# Designing a nanobody against a Thiorhodovibrio response regulator

The target was a Thiorhodovibrio response regulator with a CheY-like receiver domain and a winged-helix DNA-binding domain.

Target sequence, possibly a single domain: MHILIVDDDPLAAELSAAILQAAGYQTLVAEQALDALEQLEANPDLDVVVSDMHMPLMNGIEFFAEVRERGYPCRFILLTGDAPEELQTQQPGLDACLLKDFSLEHSLPRLVAELTASRHEA

Starting nanobody, numbered sequentially along the chain: QVQLQESGGGLVQAGDSLRLSCAASGRIRRINAMGWFRQAPGKEREFVAASSWTGIYADSVKGRFTISRNNAKNTVYLQMNSLKPEDTAVYYCVASIQPDDDDDDINFWKAYWGQGTQVTVSS

Predicted complex (target, then binder):
């Protein structure tokens, strides 16, 4: 199972990748939404997208909309620096929204496992 | 303004050790993480190590490099042991920082980069 990480902050992207690799996932990194869309097109095995909210040109919500517009069925997790519950309420199509803070080491791999386990059980 | 200043680069022989330092200064509310990337001539910038809750390392440096932080000084260190010619690169400090003089009260983390310090490892 492959996870696509989309974040224009390269330190944040590498931290997210390292967290998920330590949990046994393979990861790809894109530094902007357009690169991420190219990787989704090239890699049909991408099951999960973990995207930052704040990105230049195309933010995480706009990127999510484009991913769904193009018909990609991947799970979509949004990372935000503020108010993840409010953002989730405003965007109910998101699979999840997580606070981008010190707890990601535990919250991110747990969430990915939960989201992919429920897909397996369906 | 937030600034990162690297130091400790230089010319060494294969097998030698070197310690890099990077200090963050300016209007800083919080530092989430600090780390190092490197770029060799003609290659893309690559991740080396980061210090957050623990040390995280690229596979090519595991067991040879050690990252540590002094939070009181907002400083990160990279201890580089058993250096190889392929470690030759410009090493960039990077930090994920919430600046203090941001206009809004939203908790935004931004990447800040140093200007780089050269490490050259001769055979």
């Amino acid at each position: 199972m492959h996870i696509l990480i989309v974040d224009d902050d390269p330190l944040a992207a590498e931290l997210s990748a390292a967290i998920l690799q330590a949990a046994g996932y393979q990861t790809l990194v894109a530094e902007q939404a357009l690169d991420a869309l190219e990787q989704l097109e090239a890699n049909p095995d991408l099951d999960v997208v973990v995207s930052d909210m704040h990105m230049p040109l195309m933010n995480g919500i706009e990127f999510f909309a484009e991913v769904r517009e193009r018909g990609y069925p991947c799970r979509f997790i949004l990372l935000t620096g503020d108010a993840p519950e409010e953002l989730q309420t405003q965007q109910p199509g998101l699979d999840a929204c997580l606070l981008k803070d010190f707890s990601l080491e535990h919250s991110l791999p747990r969430l990915v496992a939960e989201l992919t386990a429920s897909r397996h059980e369906a | 303004q937030v600034q990162l200043q690297e130091s400790g680069g230089g010319l060494v022989q294969a097998g030698d050790s070197l310690r890099l330092s990077c200090a963050a200064s300016g209007r800083i509310r919080r530092i989430n993480a600090m780390g190092w990337f490197r770029q060799a001539p003609g290659k893309e910038r690559e991740f080396v190590a980061a210090s957050s809750w623990t040390g995280i390392y690229a596979d090519s440096v595991k067991g040879r490099f050690t990252i540590s932080r002094n939070n009181a000084k907002n400083t990160v260190y990279l201890q580089m042991n058993s250096l190889k010619p392929e470690d030759t690169a410009v090493y960039y400090c990077v930090a994920s920082i919430q600046p203090d003089d941001d206009d809004d009260d939203i908790n935004f983390w931004k990447a800040y980069w140093g200007q780089g310090t050269q490490v050259t490892v001769s055979s």

However plausible they look, the structures and binding effects described here were computed, not measured.

## Step 1: A33M and K110R

A33M in CDR1 and K110R in CDR3 together underperformed the starting nanobody in silico. One change lengthened a hydrophobic side chain and the other preserved a positive charge. Neither design could be placed reliably on the target, so contacts offered no explanation. The starting nanobody remained the parent sequence, the best design so far and the basis for the next changes.

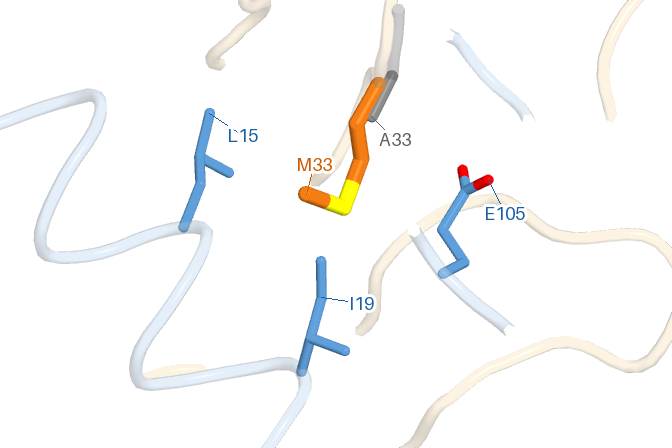
A33M near target L15, I19 and E105, with the old binder laid onto the new pose; the old side chain is gray, the new one orange and target residues blue. Each close-up shows one of several predicted models, with close polar atoms joined by dashes; the text follows the consensus of the predictions, so the two can differ.

## Step 2: S52T and V94P

Combining S52T in CDR2 with V94P in CDR3 gave a variant that underperformed in silico. Proline removes a backbone hydrogen-bond donor and may have strained the fold, but the binding mode was too uncertain to blame either change. Both were dropped.

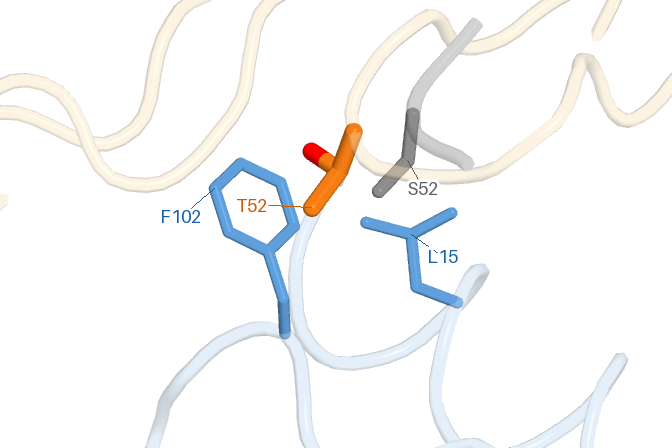
S52T with target L15 and F102.

## Step 3: A95R and I106L

The CDR3 pair A95R and I106L underperformed the parent sequence in silico and was discarded. The first added bulk and charge, while the second only rearranged a hydrophobic side chain. No dependable interface emerged.

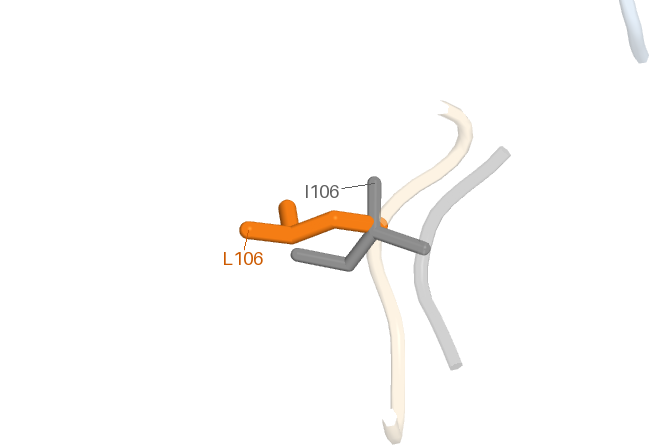
I106L, with the old binder laid onto the new pose and no target residue close enough to draw.

## Step 4: G35P and K110S

With G35P in CDR1 and K110S in CDR3, the nanobody underperformed in silico. Replacing flexible glycine with rigid proline could have disturbed the backbone, and serine removed a charge. The pose stayed unresolved, and neither change was kept.

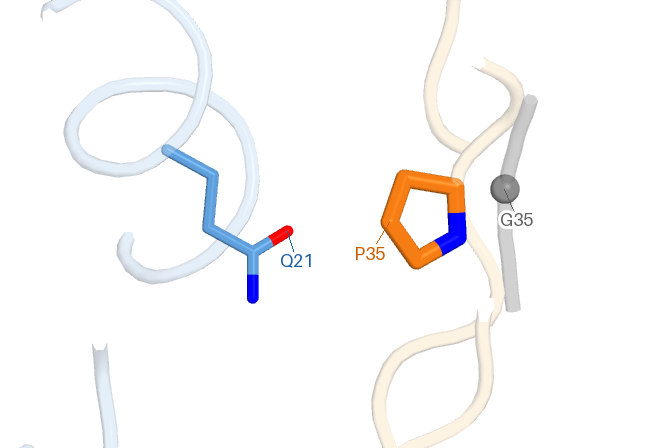
G35P near target Q21, with the old binder laid onto the new pose.

## Step 5: I31D and I56M

I31D in CDR1 and I56M in CDR2 jointly underperformed in silico, leaving the parent sequence in place. Two branched hydrophobic residues gave way to an acid and a flexible methionine, with no trustworthy contacts to show which mattered.

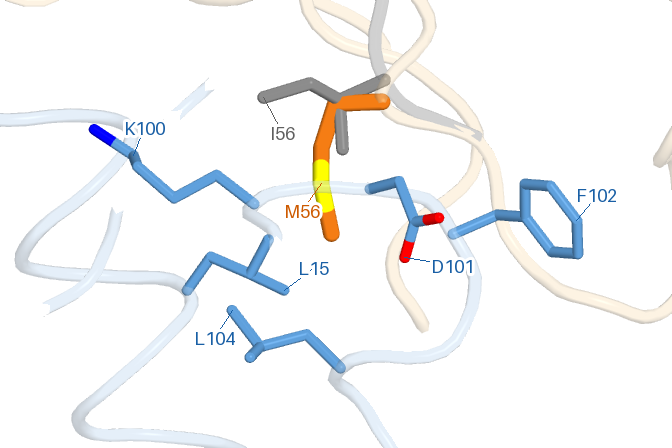
I56M near target L15, K100, D101, F102 and L104, with the old binder laid onto the new pose.

## Step 6: A50V and F108Y

A variant carrying A50V in CDR2 and F108Y in CDR3 underperformed in silico and was set aside. These modest additions, two methyl groups and a hydroxyl, left its position on the target undetermined.

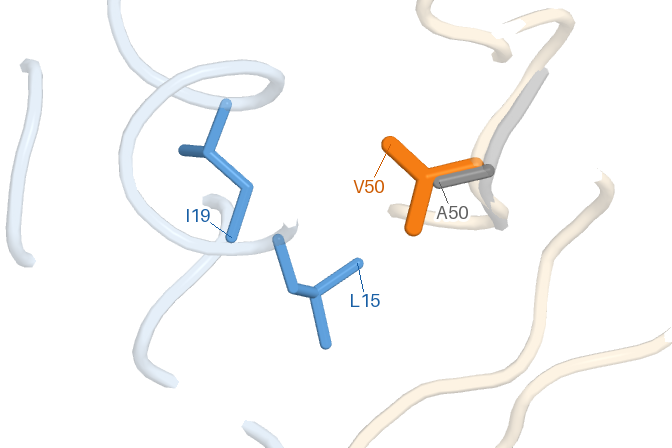
A50V near target L15 and I19, with the old binder laid onto the new pose.

## Step 7: I56V and A111R

Pairing I56V in CDR2 with A111R in CDR3 produced a design that underperformed in silico. One side chain shrank and the other became long and positive. Without a credible pose the loss went unexplained, and the starting nanobody remained the parent sequence.

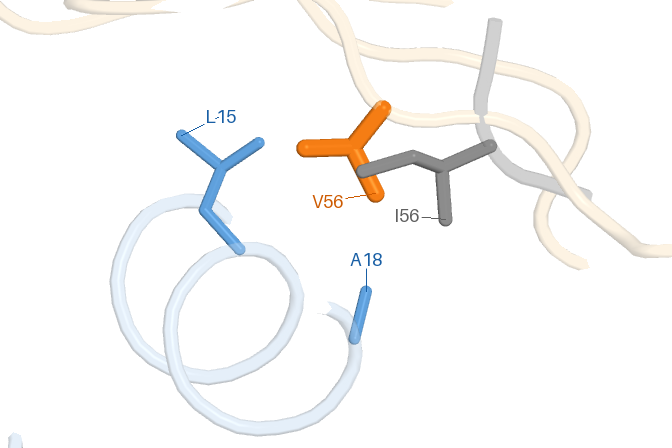
I56V with target L15 and A18.

## Step 8: N32M and K110R

N32M in CDR1 and K110R in CDR3 outperformed the parent sequence in silico. A well-defined complex now appeared, in which binder M32 lay against target A12 and binder R110 grazed target D9. Methionine suits a small nonpolar partner, and arginine complements an acid, although that contact was marginal. K110R had also appeared in step 1, but neither change was tested alone, so the credit belonged to the pair. This became the parent sequence.

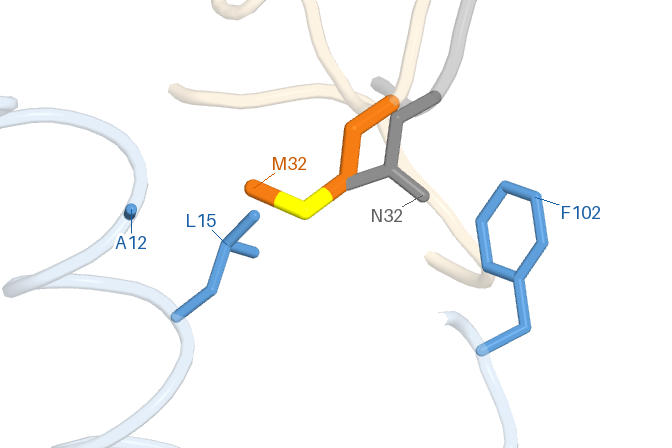
N32M with target A12, L15 and F102.

## Step 9: G35W and W109Y

G35W in CDR1 with W109Y in CDR3 underperformed in silico. In the parent sequence, G35 had lightly touched target L11, and W109 had brushed target K100. The variant lost its defined pose, possibly because tryptophan could not fit where glycine had been. Both changes were rejected.

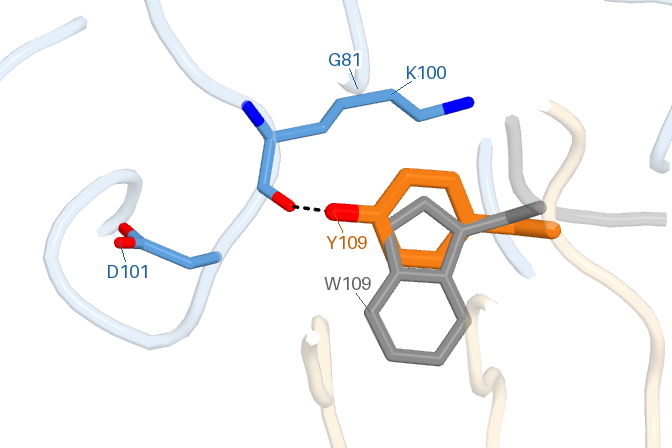
W109Y with target G81, K100 and D101.

## Step 10: A33V and R110L

The variant with A33V in CDR1 and R110L in CDR3 underperformed in silico by a wide margin. Binder A33 had rested on target L11, and R110 had just reached target D9; afterward, no reliable pose remained. Losing a positive charge near an acid may have contributed, but the two effects could not be separated. The parent sequence was retained.

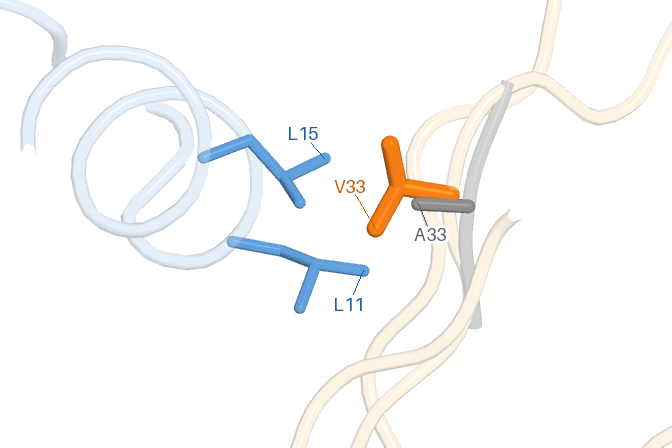
A33V near target L11 and L15, with the variant laid onto the earlier design's pose.

## Step 11: R30S and V94M

R30S in CDR1 and V94M in CDR3 underperformed in silico and were not carried forward. Binder R30 had made glancing contact with target F102, while V94 had packed against target L11. Shortening the first and lengthening the second left the pose uncertain, even though methionine preserved the hydrophobic character beside L11.

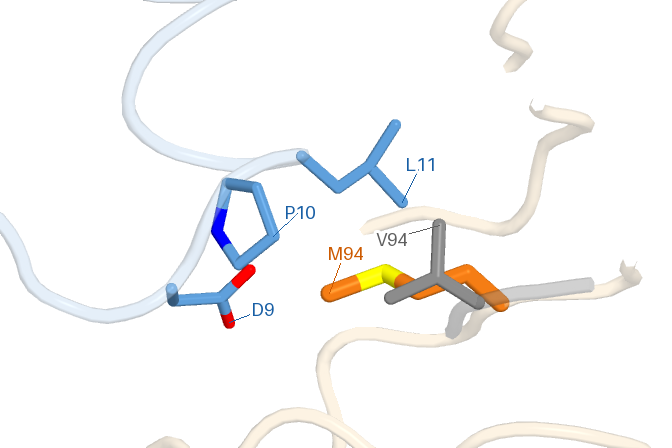
V94M with target D9, P10 and L11.

## Step 12: A33S and S52A

With A33S in CDR1 and S52A in CDR2, the design roughly matched the parent sequence in silico. Binder residue 33 still met target L11, and residue 52 still met target L15. Adding one hydroxyl and removing another apparently mattered little to these small contacts, unless the effects cancelled. The parent sequence stood.

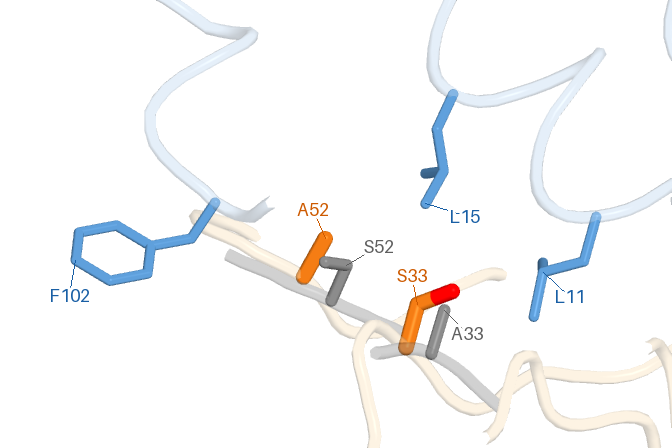
A33S and S52A with target L11, L15 and F102.

## Step 13: V94E

The single CDR3 change V94E greatly outperformed the parent sequence in silico. Like valine, glutamate packed against target L11, but it also formed a hydrogen bond to that residue's backbone. L11 lies near the start of a helix, where exposed backbone NH groups welcome a carboxylate. This bond probably helped offset the like charge of nearby target D9.

Elsewhere, binder M32 gained contact with target K100, F37 with L11, and N107 with D82, suggesting a better-seated interface. E94 was carried forward.

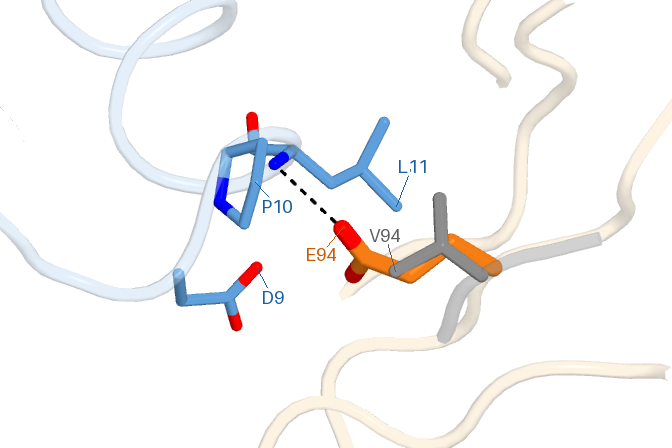
V94E with target D9, P10 and L11.

## Step 14: W53S and E94V

W53S in CDR2, combined with the CDR3 reversion E94V, underperformed in silico. Binder W53 had covered target L15, I19 and E105 and hydrogen-bonded to E105. Serine bonded to E105 through both side chain and backbone but gave up the packing. V94 still touched target L11, without the backbone bond.

Binder R30 gained a bond to the backbone of target G81, and I56 replaced S52 against target L15. Given step 13, losing glutamate was a likely cause of the decline. Neither change was kept.

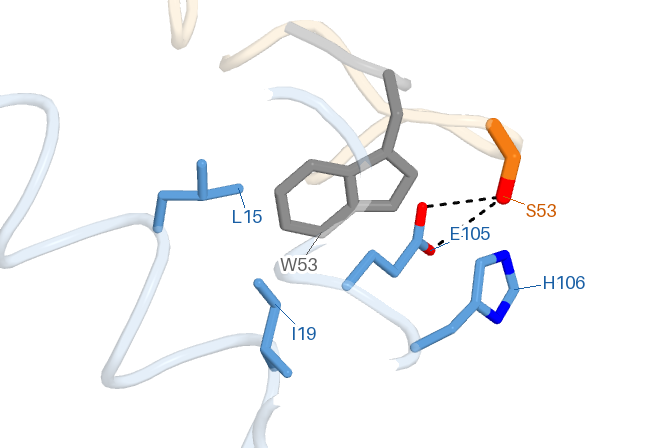
W53S with target L15, I19, E105 and H106.

## Step 15: A33I and W53G

Together, A33I in CDR1 and W53G in CDR2 outperformed the parent sequence in silico. Alanine had touched only target L11, whereas isoleucine spanned L11 and L15. Glycine abandoned all of tryptophan's contacts and made no stable ones itself. Binder F47 gained contact with target L11, and I56 took over from S52 on L15.

Removing the large ring may have let these hydrophobic residues settle against the helix. Size at position 33 was no simple explanation, since methionine and valine had appeared in underperforming pairs. Both changes entered the parent sequence.

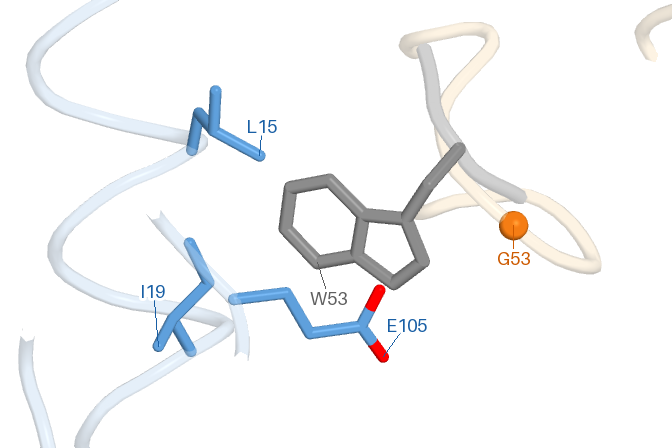
W53G with target L15, I19 and E105.

## Step 16: M32N and W109L

The CDR1 reversion M32N with W109L in CDR3 outperformed the parent sequence in silico, and both were kept. Binder M32 had packed on target K100; asparagine only skimmed K100, D101 and F102. Binder W109 had packed on K100 and bonded to its backbone, while leucine lost that bond but contacted both G81 and K100.

Binder R30 gained hydrogen bonds to the backbones of target G81 and K100. The smaller side chains may have made room for it, though neither was tested alone.

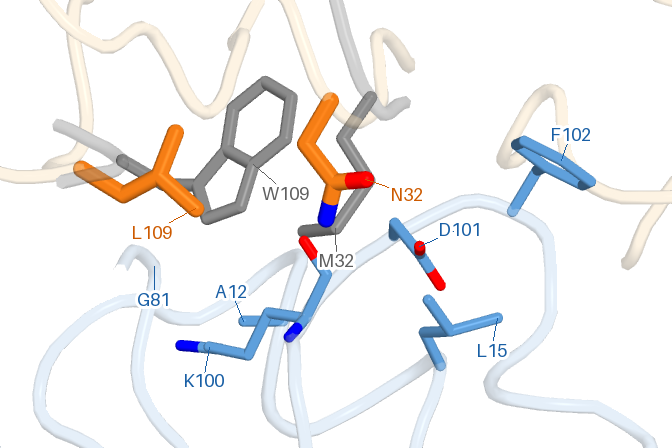
W109L and M32N with target A12, L15, G81, K100, D101 and F102.

## The resulting design

The best design came from step 16 and carried A33I, W53G, V94E, W109L and K110R. It far outperformed the starting nanobody in silico and had a confidently predicted interface.

Final sequence: QVQLQESGGGLVQAGDSLRLSCAASGRIRRINIMGWFRQAPGKEREFVAASSGTGIYADSVKGRFTISRNNAKNTVYLQMNSLKPEDTAVYYCEASIQPDDDDDDINFLRAYWGQGTQVTVSS

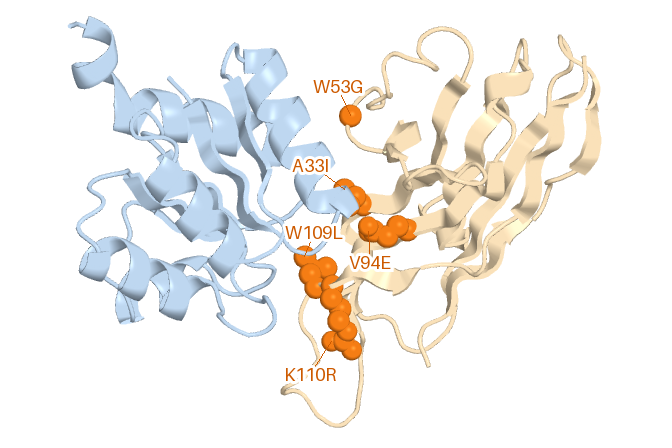
The whole final complex, with the target pale blue, the binder pale orange and side chains that differ from the start as orange spheres.

## What this target wants from a binder

The predictions favored hydrophobic cover for the target helix running through P10 to A18. Binder I33, F37, F47 and A50 surrounded target L11, while I33 and I56 covered L15. Binder F47 also reached target E14, I56 reached A18, and the framework aromatics F37 and W113 met P10.

The best-supported single preference was glutamate at binder position 94, bonded to the L11 backbone despite neighboring D9. Target D9 itself took a hydrogen bond from binder S96 and contact from A111. Along the target's loops, the models favored a long hydrogen-bond donor, R30, and a medium-sized hydrophobic residue, L109, both engaging G81 and K100, with aromatic F108 against H54. The binder needed neither methionine at 32 nor tryptophan at 53, and R110 was retained without a clear final contact.

The predictions argued against returning binder position 94 to valine. Proline at 35 or 94, methionine at 94, tryptophan at 35, and A33V with R110L also warranted caution, although each was judged only as part of a paired change.